Substitutions in a minibinder against a Lolium perenne pentatricopeptide repeat protein

The target is pentatricopeptide repeat-containing protein At5g10690-like isoform X2 from Lolium perenne, or possibly one domain of it.

Target sequence: MRRANALVAHFRQVLYEGQSVLLYNLLMKGYIKSNFPLGALTVKDEILRQGLKPDRLTYNTIIFACVKSEEIEKAFQFLKDMKEEAKRDGNPELLPDAVTYTTLLKLLKHVAGFRK

Starting binder sequence: SSEEREVRRLIRRLRRGLRRYLRRRARSGKVSPERAAEVMEIVDDLLDAIEENNPNPSELLAILLSD

A model of the two together, with the target as the first chain:
Amino acid sequence: MRRANALVAHFRQVLYEGQSVLLYNLLMKGYIKSNFPLGALTVKDEILRQGLKPDRLTYNTIIFACVKSEEIEKAFQFLKDMKEEAKRDGNPELLPDAVTYTTLLKLLKHVAGFRK
Amino acid sequence: SSEEREVRRLIRRLRRGLRRYLRRRARSGKVSPERAAEVMEIVDDLLDAIEENNPNPSELLAILLSD
Repeated sequence: MRRANALVAHFRQVLYEGQSVLLYNLLMKGYIKSNFPLGALTVKDEILRQGLKPDRLTYNTIIFACVKSEEIEKAFQFLKDMKEEAKRDGNPELLPDAVTYTTLLKLLKHVAGFRK
Repeated sequence: SSEEREVRRLIRRLRRGLRRYLRRRARSGKVSPERAAEVMEIVDDLLDAIEENNPNPSELLAILLSD
């Protein structure tokens, strides 16, 4: 808890001074490493409030945070969101990739109780 | 191929398990039945895309069979 709070405070200070999607992506990773994956879920809304566009790394990171917090419904909603945004913007770089699918497959195996 | 068949079998088992899981969440009130159905639709679309666009069934099989 104490270490997680210090990391969060540090990344919020960096975010206040920073203005790129890269810094927000680092903040999300900091939340996850500090065992507060749910904190990462709010960062996408902040990216949008700053007038920035989430990139594939943004979506993959927030989906991973959903996996770590067992937010199944949110994980799959973000998958839908990234696909719809890619289509709407004509941006194939935002389409799900192998990391997206692998992360979600591992989640599905876990929640379904999947055994060989 | 035999690997493609095995992948399809494993994906079918996965779909059944996921439907069961989401139904339990809806029955317990953790998600509305409508939301659970929407999520299952998104999951089915993902799994359909994986099966249809899978260039390497051995890789997918390794993921499905891993710990």

All structures and binding changes described here are computed predictions, not measurements.

Variant 1. Predicted binding under L18Q is severely impaired. In the starting design, L18 on the binder's first helix rests against target L108 and A112. With glutamine there, the complex has no reliable modelled arrangement, so the new contacts cannot be read. A long side chain ending in an amide may be hard to accommodate against these nonpolar residues. The starting design remains the incumbent, the best design so far and the base for the next variant.

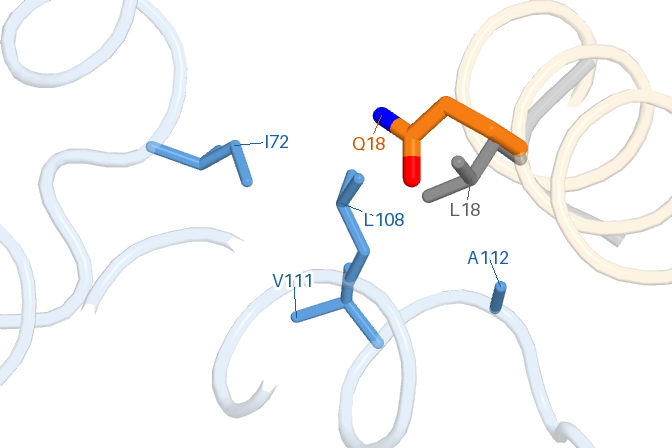
L18Q beside target I72, L108, V111 and A112, with the old side chain in gray, the new one in orange and target residues in blue. These views use one predicted model apiece and draw its polar contacts as dashes; some don't hold up in repeat predictions, and the text doesn't count them.

Variant 2. With L18Y/V31Y, the binder is predicted to grip the target about as well as before. Y18 keeps leucine's contacts with target L108 and A112 and adds V111, while loop residue Y31 only grazes target E73, which valine lay against. The salt bridge to E73 passes from binder R25 to R35. There seems to be room for a ring at position 18, though gains and losses could be cancelling. Neither substitution is kept.

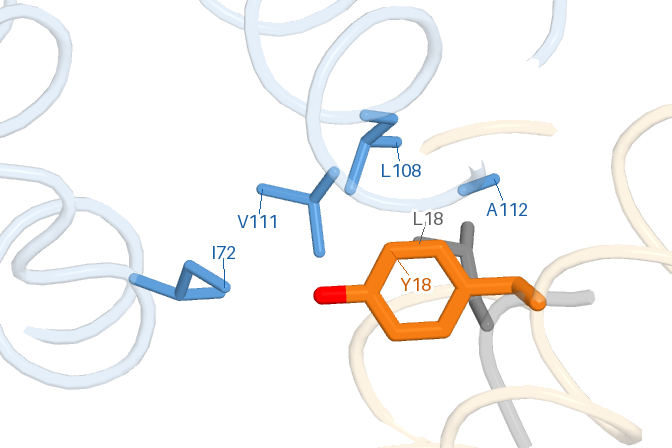
L18Y with target I72, L108, V111 and A112.

Variant 3. Following R13Q/Y21T, both in the first helix, the complex shows impaired binding in the prediction. Q13 meets target F114 just as arginine did. Y21 lay across target I72 and V111, whereas the short threonine loses I72 and only brushes V111 and A112. That lost coverage is the likelier cause, although the two substitutions are not separated. The incumbent stands.

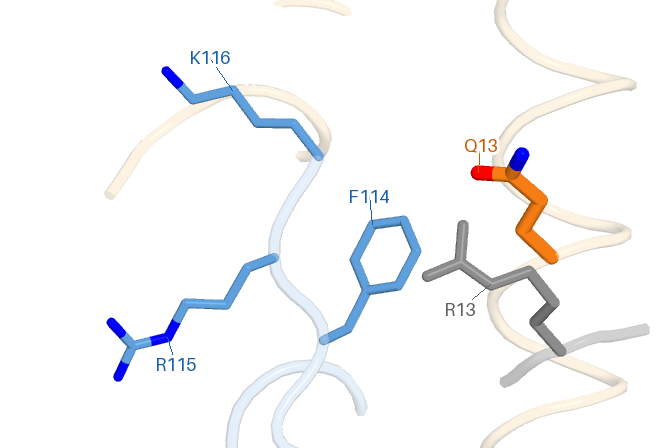
R13Q with target F114, R115 and K116.

Variant 4. In a word, the prediction for I63F is better. In the binder's third helix, I63 touched target L105 and made a backbone hydrogen bond to K109. Phenylalanine retains both and spreads over T102, K106 and K109. The broader ring plausibly buries more surface, outweighing losses elsewhere that include the salt bridge from binder E38 to target K80. This variant becomes the incumbent.

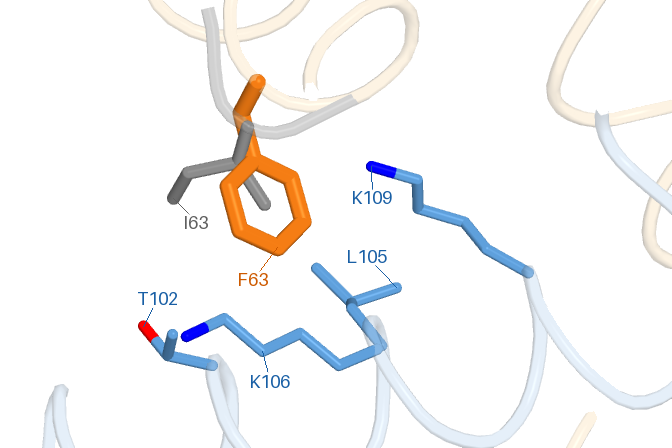
I63F with target T102, L105, K106 and K109.

Variant 5. Binding under R13E/L46M is predicted to improve. In the incumbent, L46 on the second helix contacts only target Y101. M46 also reaches F76, L79 and L104, recovering contacts that leucine had in the starting design, perhaps because an unbranched side chain adapts more easily to this hydrophobic patch. E13 still lies against target F114, and its negative charge may suit nearby R115 and K116, though no salt bridge appears. Neither substitution can take sole credit, and both are carried forward.

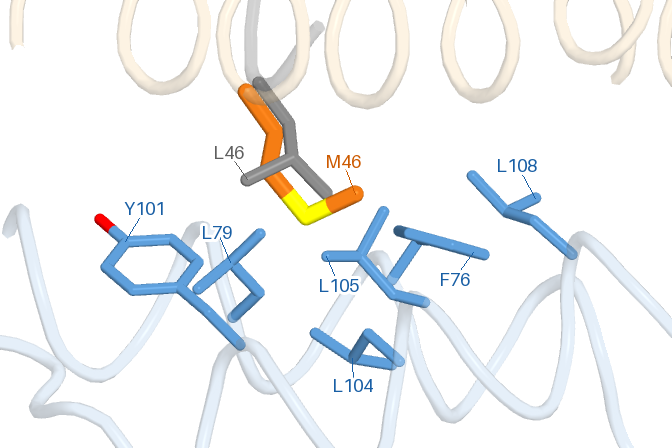
L46M with target F76, L79, Y101, L104, L105 and L108.

Variant 6. With L10R/S66A, the modelled binder grips the target less well. L10, in the first helix, leaned on target F114, but arginine finds no stable partner. In the binder's tail, A66 keeps the backbone hydrogen bond to target K109 and loses the one made by serine's hydroxyl. Either loss could account for the decline, and the pair is discarded.

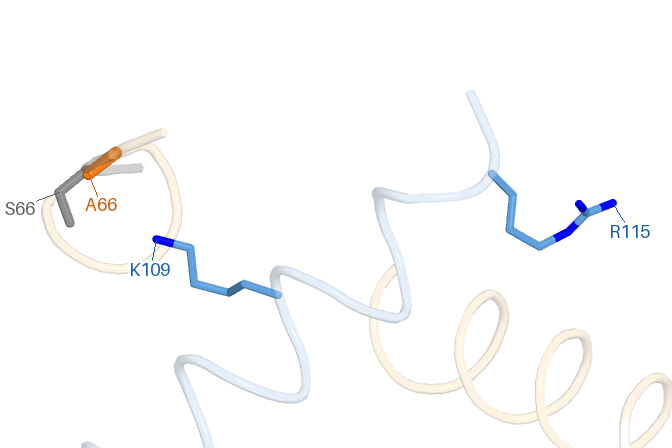
S66A with target K109 and R115.

Variant 7. Following L18T/F63I, the complex shows improved predicted binding. T18 preserves leucine's contact with target L108. Position 63 returns to isoleucine, giving up the ring's wider footprint but keeping target L105 and the backbone bond to K109. Elsewhere, binder L22 meets target I72, I50 meets Y101, and the L64 backbone bonds to K109. The smaller residues may let the helices seat differently. The benefit of F63 in variant 4 therefore does not make it essential. This variant becomes the incumbent, with R13E and L46M retained.

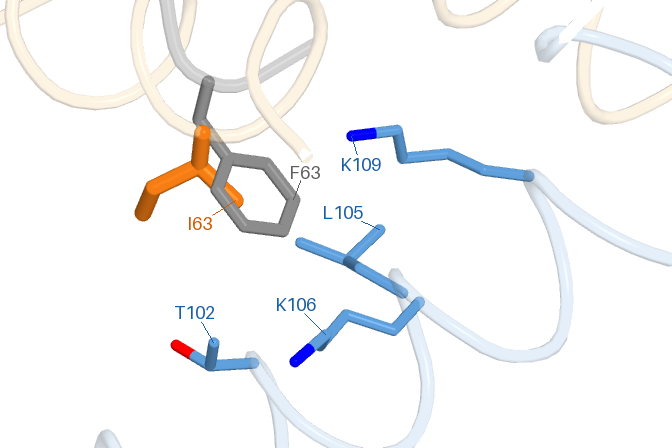
F63I with target T102, L105, K106 and K109.

Variant 8. Summed up in a word, the predicted effect of Y21R is neutral. Arginine keeps tyrosine's contact with target V111 and forms a salt bridge with E70, but both it and binder L22 lose touch with target I72. An ion pair appears to offset the lost nonpolar contact without surpassing it. The incumbent keeps Y21.

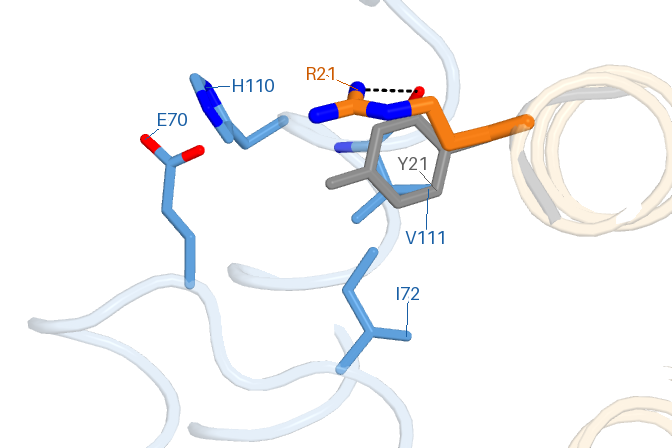
Y21R with target E70, I72, H110 and V111.

Variant 9. Modelled binding under T18I/L64I is impaired. I18 adds target A112 to threonine's contact with L108. In the third helix, I64 keeps the backbone bond to target K109 and gains F114. The only contact lost is between binder L22 and target I72, so the contacts do not readily explain the result. Added hydrophobic contact is no guarantee of a better prediction, and both substitutions are dropped.

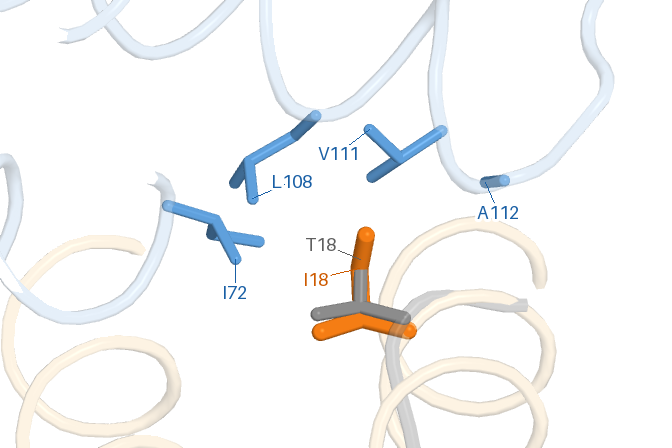
T18I with target I72, L108, V111 and A112.

Variant 10. With R25I, the binder's expected grip on the target is about the same. R25, in the first helix, formed a salt bridge with target E73, while isoleucine merely skims I72. Binder R35 takes up the bridge to E73, which may be why the loss costs so little. The incumbent is unchanged.

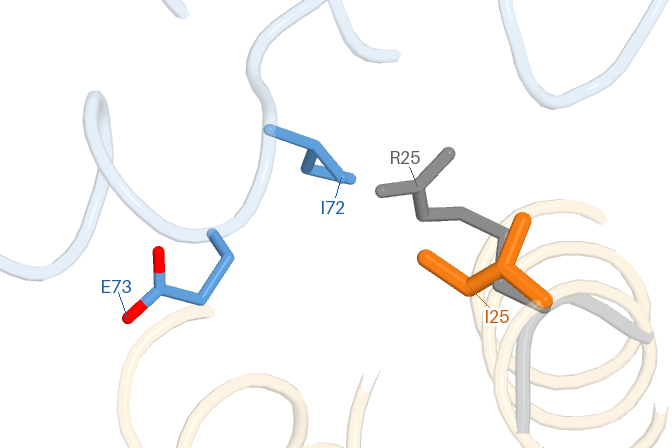
R25I with target I72 and E73.

Variant 11. Following A62R, the complex shows essentially unchanged binding in the model. Neither alanine nor arginine at this third-helix position makes lasting contact with the target, so the new charge presumably has nothing to act on. A62 stays.

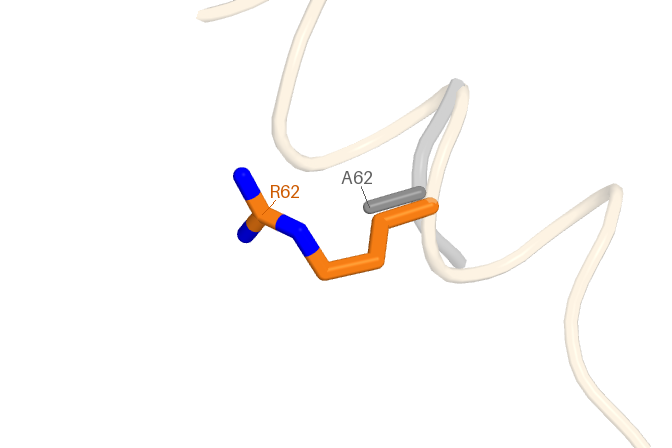
A62R, with no target residue near enough to be drawn.

Variant 12. The one-word forecast for Y21F is neutral. Phenylalanine covers target I72 and V111 as tyrosine does. Since the two differ only by a hydroxyl, that group seems to contribute little here. The incumbent stands.

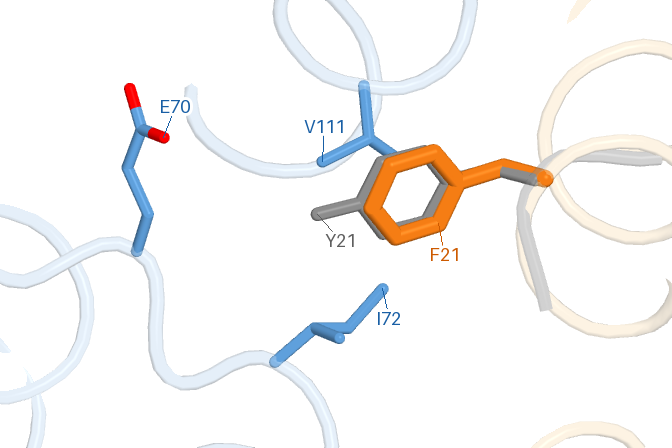
Y21F with target E70, I72 and V111.

Variant 13. Predicted binding under Y21F/L65Q is preserved. F21 again lies over target I72 and V111. In the third helix, L65 had only a glancing contact with target K109, and glutamine is similarly loose against K109 and K116. With Y21F neutral on its own, position 65 appears to tolerate a polar side chain. Neither substitution is adopted.

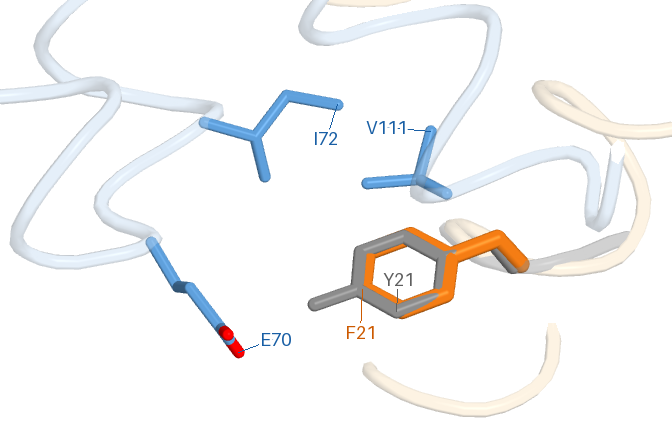
Y21F, from the Y21F/L65Q variant, with target E70, I72 and V111.

Variant 14. With V43S/L64Q, the binder is predicted to hold the target more weakly. V43, in the second helix, touched both target F76 and L108, but serine touches only F76. Q64 maintains the backbone bond to target K109, while binder S66 loses its own. A small polar residue probably fills the space between F76 and L108 poorly, though the disturbed tail could also be responsible. The pair is not kept.

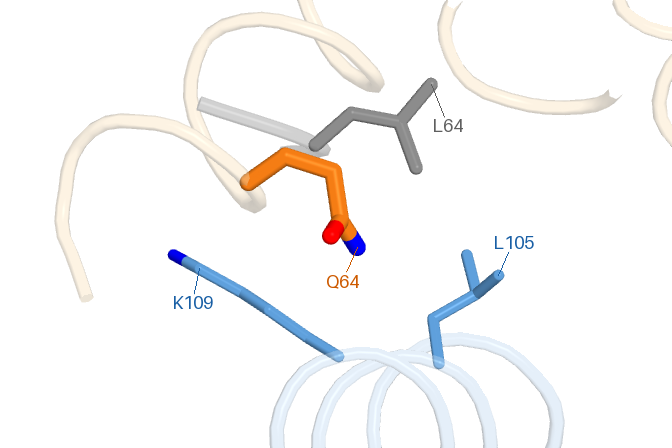
L64Q with target L105 and K109.

Variant 15. Following V39Y, the complex shows weaker computed binding. This second-helix valine sat against target E73. Tyrosine instead lies on F76 and Q77 and hydrogen bonds to Q77. Its neighbours rearrange: binder I42 loses target F76, V31 loses E73, L22 moves from I72 to F76, and Y21 gains a hydrogen bond to E73. The large ring seems to displace packing worth more than the new bonds. V39 stays.

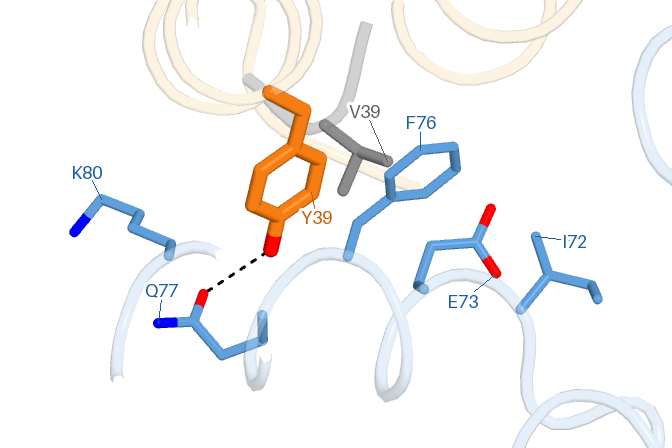
V39Y with target I72, E73, F76, Q77 and K80.

Variant 16. Put in a word, I50W is predicted to be neutral. In the second helix, tryptophan contacts the same target residues as isoleucine, Y101 and L105, and binder M46 picks up L105 too. The site apparently accommodates the extra bulk without rewarding it. The incumbent keeps I50.

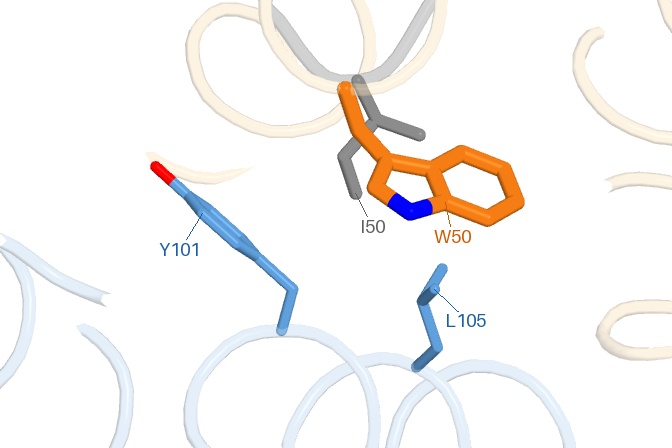
I50W with target Y101 and L105.

Variant 17. Binding under L47M is expected to be preserved. This second-helix residue trades target L108 for L105, and binder I50 loses Y101. Exchanging one leucine partner for another may leave the hydrophobic burial much as it was. The substitution is not carried forward.

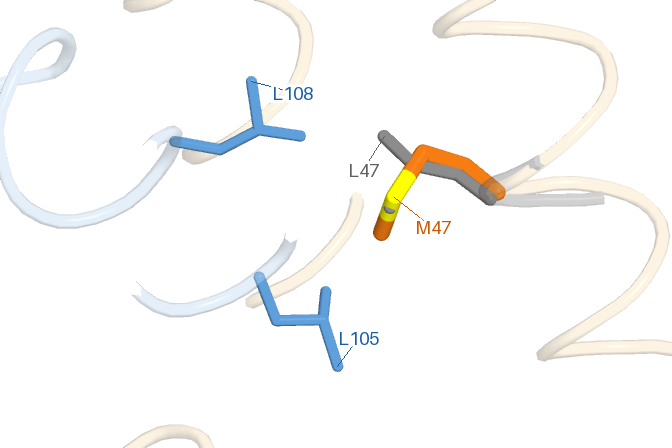
L47M with target L105 and L108.

Variant 18. With R25Y/D67G, the modelled binder grips the target about equally well. Y25 gives up the salt bridge to target E73 and settles against I72, and binder R35 supplies the bridge, as in variant 10. At the binder's last position, a faint contact with target K109 becomes a faint one with K116. The incumbent stands.

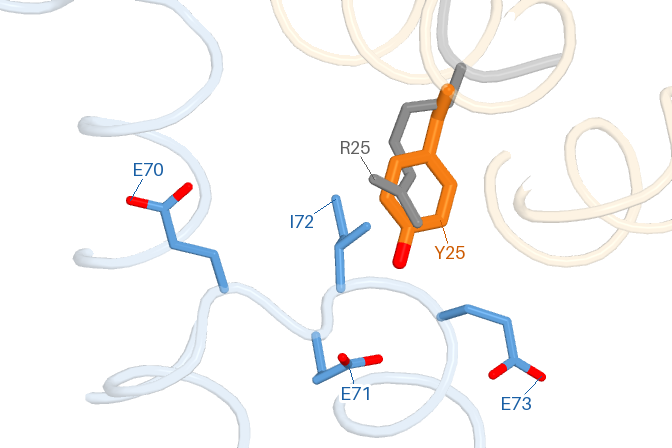
R25Y with target E70, E71, I72 and E73.

The best design overall is variant 7, which differs from the start by R13E/L18T/L46M. It has a confidently modelled interface and is predicted to bind far better than the starting design.

Final binder sequence: SSEEREVRRLIRELRRGTRRYLRRRARSGKVSPERAAEVMEIVDDMLDAIEENNPNPSELLAILLSD

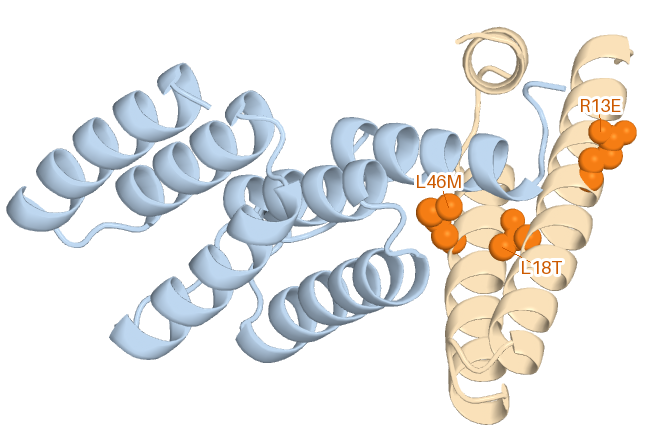
The final complex, with the target in pale blue, the binder in pale orange and the side chains that differ from the start as orange spheres.

Against this target, the predictions favor a hydrophobic face over target F76, L79, Y101, L104, L105 and L108. The binder's second helix supplies most of it through I42, V43, M46, L47 and I50, with I63 alongside. Medium-sized nonpolar side chains suffice, since tryptophan at binder position 50 adds nothing. The models favor a compact residue at 39, where tyrosine hurts, and suggest caution with serine at 43.

On the binder's first helix, the predictions favor keeping L10 and L14 against target F114 and a long or aromatic side chain at 21 to reach V111. Tyrosine, phenylalanine and arginine all serve at 21, while threonine appears in a weaker variant. Position 18 should meet target L108 but does not follow a simple hydrophobicity rule: threonine is in the best design, isoleucine is in a weaker one, and glutamine is the clearest thing to avoid. E13, T18 and M46 each arrived with a second substitution, so their individual contributions remain uncertain.

Among the polar contacts, the predictions favor an arginine at binder position 25 or 35 within reach of target E73. They also favor leaving intact the hydrogen bonds from binder positions 63, 64 and 66 to target K109, as variants that altered 64 or 66 fared worse, though always alongside another substitution. Binder positions 62, 65 and 67 appear to matter little.